Interviewer: What is the target?

Designer: A secreted protein from Pseudomonadota bacteria, possibly just one domain of it. The binder is a nanobody.

Interviewer: The target sequence is: MTMMVKDPGTRIDFEIDWAAAYPDGQAIVASAWAVVPDEEGGLSIAGSAHDLTQATVTLATGVAGHVYRVTNRVTMSDGQIDERSVAVRVEER

The starting nanobody is: EVQLVESGGGLVQAGESLRLSCAASGSISRFDFLGWYRQPPGKQREGVAAILPFGIKAYAESVKGRFAISKANAKNTVYLQMNSLRPEDTAVYYCKVALDGEEYWGQGTQVTVSS

The predicted pose of the binder on its target:
């Protein structure tokens, strides 16, 4: 899995375009984000949003040298539940 | 081995747009990272935007909403559309591609935004 690298003091926005995986036009009706591990000072969700086709998250903080799995879980208009994950490594620059 | 050549940089006024191109000597579809970095004068190189697998894009918060990364696999080219440019966007912009941590960098293209 490709790993994204982040400084503790910066913010990174991720966009996931779910429309490409759903060519029949299913829409996002629910979107949730999770970060694992959940630890003090760890990578945190500073904000999130979605529209019919995209889900976005703003990530902040994180302990230097730690790797986090960031997962978007969506419920689609046809009732399907789907997930995608990104690995984020926090490093001092 | 792949070679990357950036183009499209230049001098522009604040509020204007530029489109950077990164032409690869081989297929870009095999890479698991396609991205742009920049180095402002006197500062360390910083990430700007990336295309990741599975329809994922990442942006530095400072450029979100103004910059858009894209690619054309048929042309082996990665693009950075830069709108609403500000003087603080002045930097040398570098293209990077990677597969399993093996990185390839371009030579850089200068972008200068005057007020």
């Amino acid at each position: 899995m490709t790993m994204m690298v982040k400084d503790p003091g910066t913010r990174i926005d991720f966009e996931i375009d779910w429309a490409a995986a759903y060519p029949d036009g299913q829409a996002i009706v629910a979107s949730a984000w999770a970060v694992v591990p959940d630890e003090e000072g760890g990578l945190s969700i500073a904000g999130s949003a979605h529209d019919l086709t995209q889900a976005t998250v703003t990530l902040a903080t994180g302990v230097a040298g730690h790797v986090y799995r960031v997962t978007n879980r969506v419920t689609m208009s046809d009732g399907q539940i789907d997930e995608r994950s990104v690995a984020v490594r926090v490093e001092e620059r | 081995e792949v070679q990357l050549v950036e183009s499209g940089g230049g001098l522009v006024q604040a509020g204007e747009s530029l489109r950077l191109s990164c032409a690869a000597s081989g297929s870009i579809s095999r890479f698991d990272f396609l991205g742009w970095y920049r180095q402002p004068p006197g500062k360390q190189r910083e990430g700007v935007a990336a295309i990741l697998p599975f329809g994922i894009k990442a942006y530095a918060e400072s450029v979100k909403g103004r910059f858009a990364i894209s690619k054309a696999n048929a042309k082996n080219t990665v693009y950075l559309q830069m709108n609403s440019l500000r003087p603080e966007d002045t930097a040398v912009y570098y293209c990077k591609v990677a597969l399993d941590g093996e990185e390839y960098w371009g030579q850089g293209t200068q972008v200068t935004v005057s007020s």

Where do they meet?

Designer: Numbering each chain sequentially, the nanobody's CDR2 runs along the target strand from Asp13 to Asp17, pairing backbone to backbone. Target Thr2, Met4, Arg11, Arg84 and Val86 flank that seam. All structures and binding effects here are computed estimates, still needing experimental confirmation.

Interviewer: Call the best design so far the template. Binder Ala58 rests against target Met4 and Phe14. Does mutating alanine 58 to lysine tighten or loosen binding?

Designer: It loosens predicted binding, and no reliable pose emerges. A long, charged side chain probably fits poorly against those nonpolar residues.

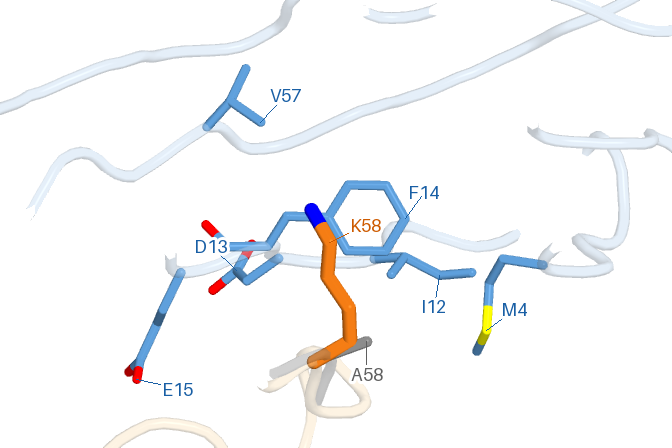
Alanine 58 to lysine, overlaid on the template pose near target Met4 and Phe14, with the old side chain gray, the new orange and target residues blue. The close-ups each come from a single predicted structure, whose polar contacts are dashed; some don't hold up in repeat predictions, and the text doesn't count them.

Interviewer: Binder Pro53 touches target Thr2. Is proline 53 to leucine a gain, a loss or neutral?

Designer: A predicted loss, with the binding mode uncertain. Proline's rigid ring may help shape the loop.

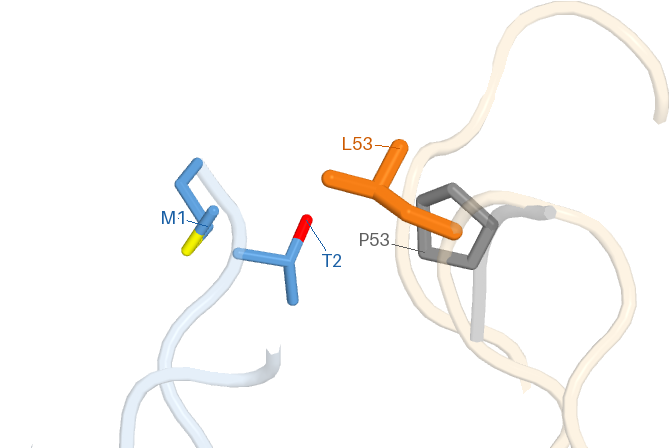
Proline 53 to leucine, overlaid on the template pose near target Met1 and Thr2.

Interviewer: Binder Leu52 also touches Thr2, while Lys57 pairs with target Glu15's backbone. Would leucine 52 to proline with lysine 57 to serine disrupt binding?

Designer: Yes, predicted binding weakens and the placement becomes unclear. Proline could distort the loop, but either mutation might be responsible.

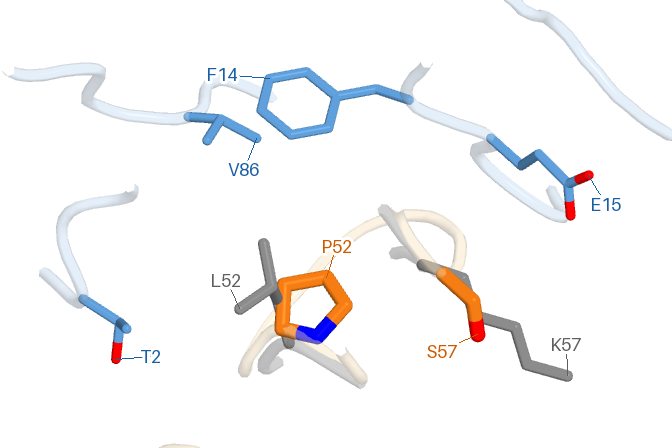
Leucine 52 to proline and lysine 57 to serine, overlaid on the template pose near target Thr2 and Glu15.

Interviewer: Binder Asp32 has a backbone hydrogen bond to target Thr2. Tyr59 pairs with target Asp13 and leans on Glu15. Would aspartate 32 to threonine with tyrosine 59 to tryptophan reinforce the interaction?

Designer: No, they likely undermine it, leaving no convincing pose. Tryptophan may be awkward beside those acidic residues, though its effect isn't isolated.

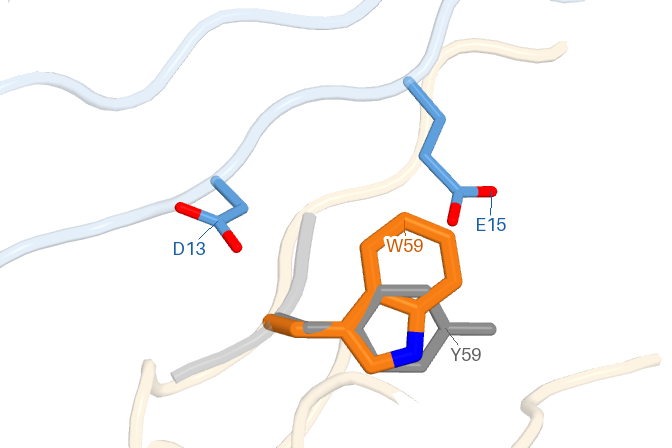
Tyrosine 59 to tryptophan, overlaid on the template pose near target Asp13 and Glu15.

Interviewer: Binder Gly55 pairs with target Asp17's backbone. Tighter or looser with glycine 55 to serine?

Designer: Much tighter, by prediction, so this mutant becomes the template. The Asp17 bond persists, while binder Asp32 loses its bond to Thr2. Contacts don't explain the gain; perhaps serine, being less flexible, steadies the pairing.

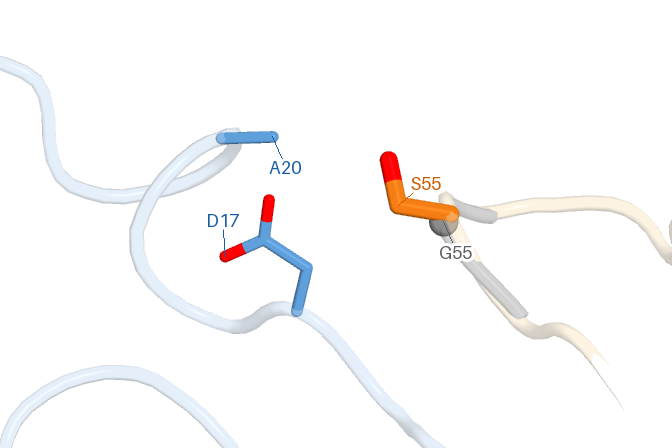
Glycine 55 to serine, near target Asp17 and Ala20.

Interviewer: Binder Phe54 lies against target Arg84 and hydrogen-bonds to it through the backbone. Ser55 holds Asp17. How would you label phenylalanine 54 to tryptophan with serine 55 to valine?

Designer: A large predicted loss, without a dependable pose. Extra bulk at either position might disturb the turn.

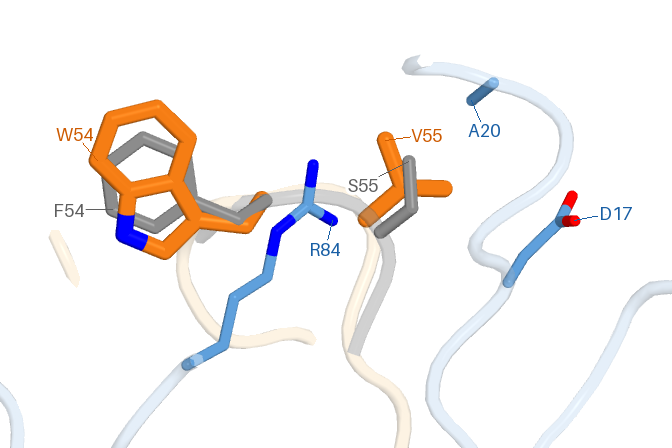
Phenylalanine 54 to tryptophan and serine 55 to valine, near target Asp17 and Arg84.

Interviewer: Binder Lys57 pairs with Glu15, and Ala58 faces the target's nonpolar patch. Would lysine 57 to histidine with alanine 58 to histidine disrupt binding?

Designer: Yes, severely in the prediction, and the docking is uncertain. A ring at 58 may crowd the seam, though 57 could contribute too.

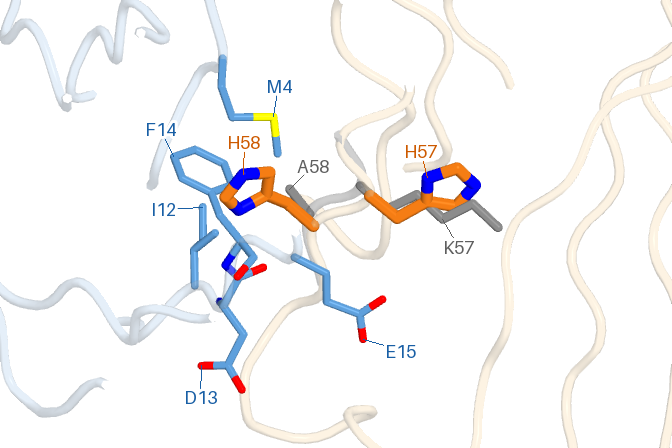
Lysine 57 to histidine and alanine 58 to histidine, overlaid on the template pose near target Met4, Phe14 and Glu15.

Interviewer: Back to binder Phe54, against target Arg84. Would phenylalanine 54 to arginine reinforce the interaction?

Designer: No, it is expected to undermine it badly, with no settled pose. Neighboring positive charges may be costly in this template, though that needn't hold in every setting.

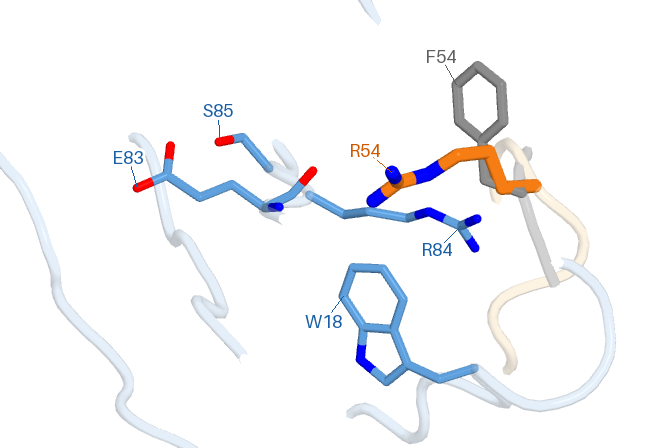
Phenylalanine 54 to arginine, overlaid on the template pose near target Glu83 and Arg84.

Interviewer: Besides Phe54 on Arg84, binder Ile56 nestles against target Ile16 and Val86. Tighter or looser with phenylalanine 54 to tryptophan and isoleucine 56 to glutamate?

Designer: Far looser, as computed, and the placement is unresolved. Burying glutamate among nonpolar residues is a plausible cause, but tryptophan shares the suspicion.

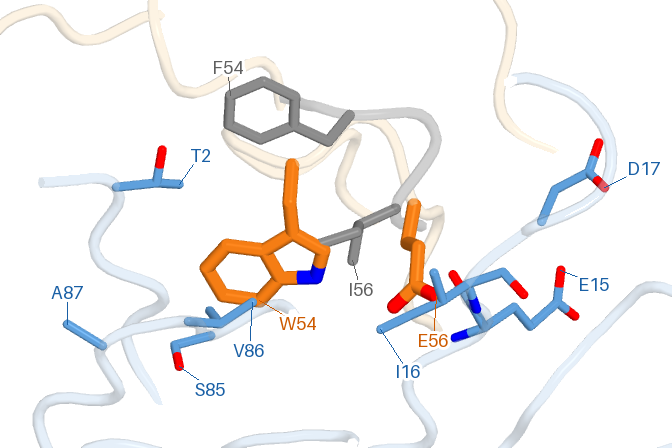
Phenylalanine 54 to tryptophan and isoleucine 56 to glutamate, overlaid on the template pose near target Ile16 and Val86.

Interviewer: Binder Lys57 meets target Glu15 through the backbone. Is lysine 57 to phenylalanine a gain, a loss or neutral?

Designer: A heavy predicted loss, with no trustworthy pose. The backbone bond alone doesn't explain it; lysine's charge may suit this acidic strand.

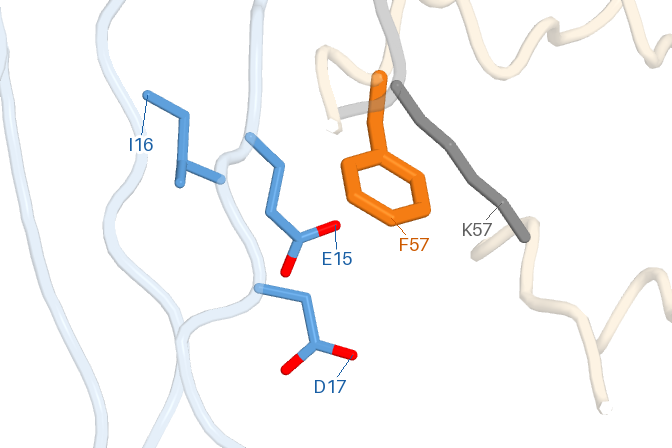
Lysine 57 to phenylalanine, near target Glu15, Ile16 and Asp17.

Interviewer: Binder Leu52 now touches target Thr2 and Val86, and Phe54 still meets Arg84. Would leucine 52 to aspartate with phenylalanine 54 to glutamine disrupt binding?

Designer: Yes, predicted binding drops sharply and the pose is doubtful. Both mutations replace hydrophobic surface with polar groups, which may cost packing.

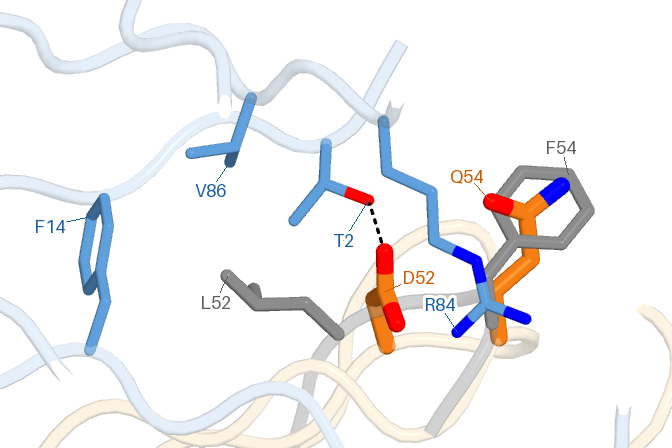
Leucine 52 to aspartate and phenylalanine 54 to glutamine, near target Thr2, Arg84 and Val86.

Interviewer: At that same Thr2 and Val86 contact, would leucine 52 to arginine alone reinforce the interaction?

Designer: No, it likely weakens it greatly, and no clear arrangement emerges. The spot seems to suit a moderately sized nonpolar residue.

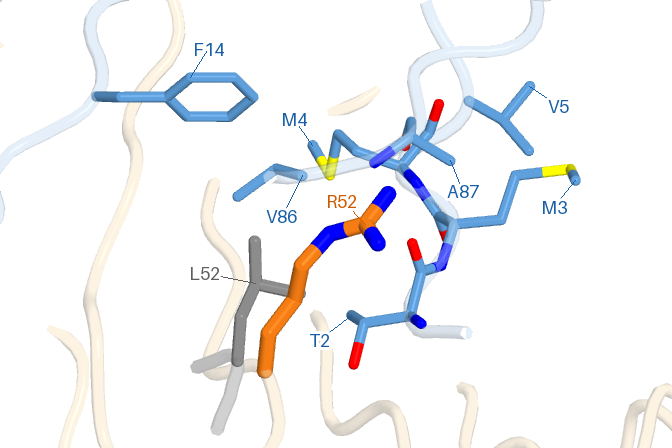
Leucine 52 to arginine, overlaid on the template pose near target Thr2, Phe14 and Val86.

Interviewer: Binder Phe54 meets Arg84, and Tyr59 meets Asp13 and Glu15. Tighter or looser with phenylalanine 54 to leucine and tyrosine 59 to arginine?

Designer: Tighter, by prediction, and this becomes the template. Leu54 preserves the Arg84 contacts. Arg59 keeps the Asp13 backbone bond and forms a salt bridge with Glu15. Charge matching plausibly helps, though the credit can't be divided.

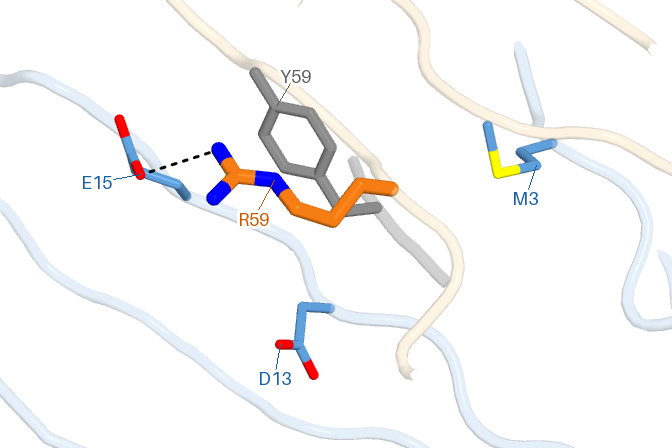
Tyrosine 59 to arginine, near target Asp13 and Glu15.

Interviewer: Here binder Ala58 touches target Phe14. How would you label alanine 58 to threonine?

Designer: A large predicted loss, despite new contacts. Thr58 touches Met4 and Phe14 and hydrogen-bonds to Asp13's backbone. Binder Arg59 gains a salt bridge to Asp13, and Glu61 no longer sits near that like charge, but Leu52 loses Phe14. The contacts don't readily explain it; even modest bulk may strain the fit.

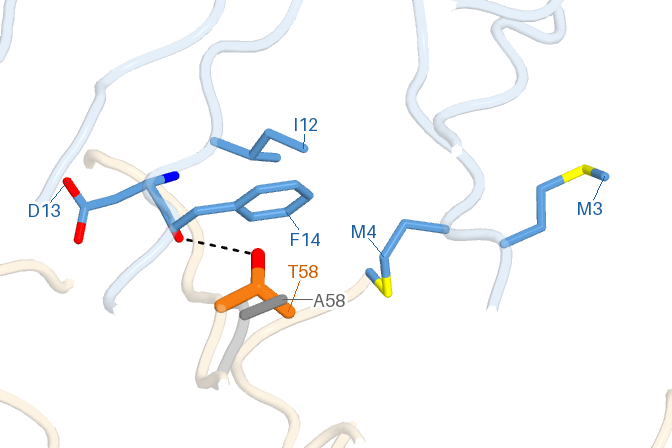
Alanine 58 to threonine, near target Met4, Asp13 and Phe14.

Interviewer: Binder Asp32 now has no lasting contact, while Leu52 touches target Phe14 and Val86. Would aspartate 32 to isoleucine with leucine 52 to phenylalanine disrupt binding?

Designer: Yes, strongly in the prediction, leaving the pose uncertain. Phenylalanine may be too large there, or changing 32 may unsettle CDR1.

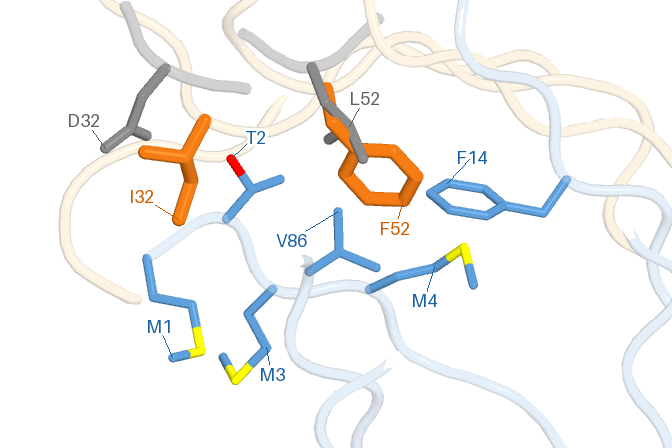
Aspartate 32 to isoleucine and leucine 52 to phenylalanine, near target Thr2, Phe14 and Val86.

Interviewer: Binder Ala50 makes no consistent contact, and Leu54 meets target Arg84. Would alanine 50 to tryptophan with leucine 54 to arginine reinforce the interaction?

Designer: Yes, likely reinforced, so this becomes the template. Trp50 reaches target Met4 and Ile12. Arg54 keeps the Arg84 contacts despite their like charges. Binder Ile56 gains Phe14 and Arg84, Arg59 bridges to Asp13, Leu52 leaves Phe14, and Glu61 is no longer close to Asp13. Since arginine 54 alone fared badly earlier, I suspect tryptophan's added packing, but it isn't isolated.

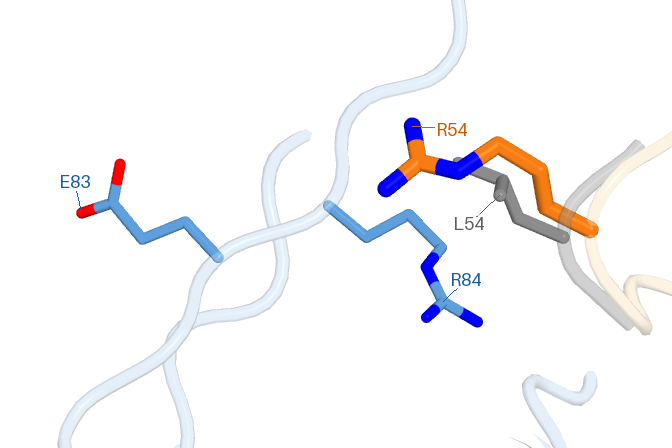
Leucine 54 to arginine, near target Glu83 and Arg84.

Interviewer: Binder Leu52 sits against Thr2 and Val86, and Ala58 against Met4 and Phe14. Tighter or looser with leucine 52 to glutamine and alanine 58 to valine?

Designer: Much looser, as modelled, with no credible pose. Polarity at 52 or bulk at 58 could each explain it.

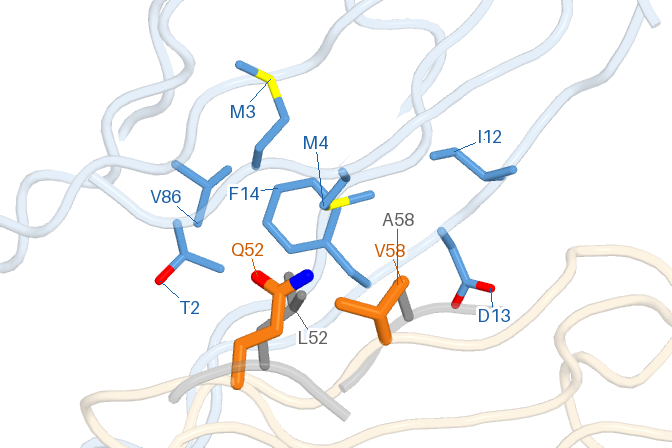
Leucine 52 to glutamine and alanine 58 to valine, near target Thr2, Met4, Phe14 and Val86.

Interviewer: Binder Pro53 touches Thr2, and Arg54 meets Arg84. Gain, loss or neutral for proline 53 to glutamate with arginine 54 to asparagine?

Designer: A large predicted loss. Glu53 hydrogen-bonds to Thr2 and forms a salt bridge with Arg84, which binder Ser55 also hydrogen-bonds. However, Asn54 loses steady contact and Ile56 leaves Phe14. The polar gains apparently don't repay lost packing or loop rigidity.

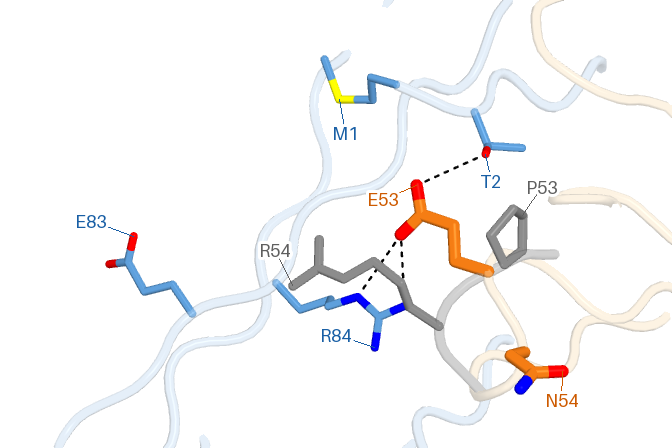
Proline 53 to glutamate and arginine 54 to asparagine, near target Thr2 and Arg84.

Interviewer: Binder Ser55 pairs with and rests on target Asp17, and Arg59 bridges Asp13 and Glu15. Would serine 55 to lysine with arginine 59 to leucine disrupt binding?

Designer: Yes, predicted binding falls steeply and the placement is unreliable. Leucine cannot make those salt bridges, and lysine may crowd the turn.

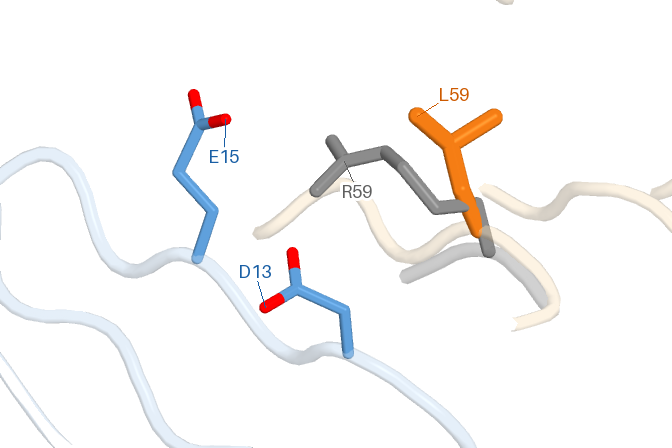
Arginine 59 to leucine, overlaid on the template pose near target Asp13 and Glu15.

Interviewer: Which design is best overall?

Designer: The one carrying Trp50, Arg54, Ser55 and Arg59. It has a confidently modelled interface and is predicted to bind far better than the start.

Its sequence is: EVQLVESGGGLVQAGESLRLSCAASGSISRFDFLGWYRQPPGKQREGVAWILPRSIKARAESVKGRFAISKANAKNTVYLQMNSLRPEDTAVYYCKVALDGEEYWGQGTQVTVSS

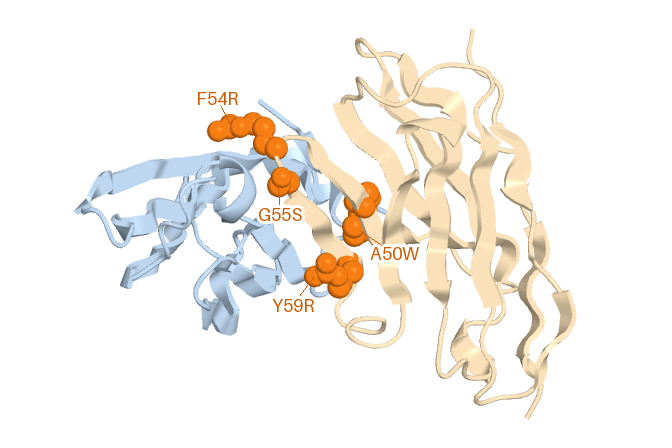
The final complex, with the target pale blue, the binder pale orange and side chains that differ from the start as orange spheres.

Interviewer: So what does this target want?

Designer: The predictions favor backbone pairing from binder 55, 57 and 59 to target Asp17, Glu15 and Asp13, continued by Glu61, which also forms a salt bridge with target Arg11. Near the acidic strand, they favor serine at 55 and positive side chains at 57, 59 and 64.

Against the target's nonpolar face, they favor Leu52, Ile56 and tiny Ala58, with Trp50 covering Met4 and Ile12. Proline suits 53. Position 54 seems to need packing against Arg84, with arginine succeeding only in the design that also carries Trp50 and Arg59.

They disfavor enlarging 58, putting charge at 52 or 56, and trading snug packing for extra polar contacts.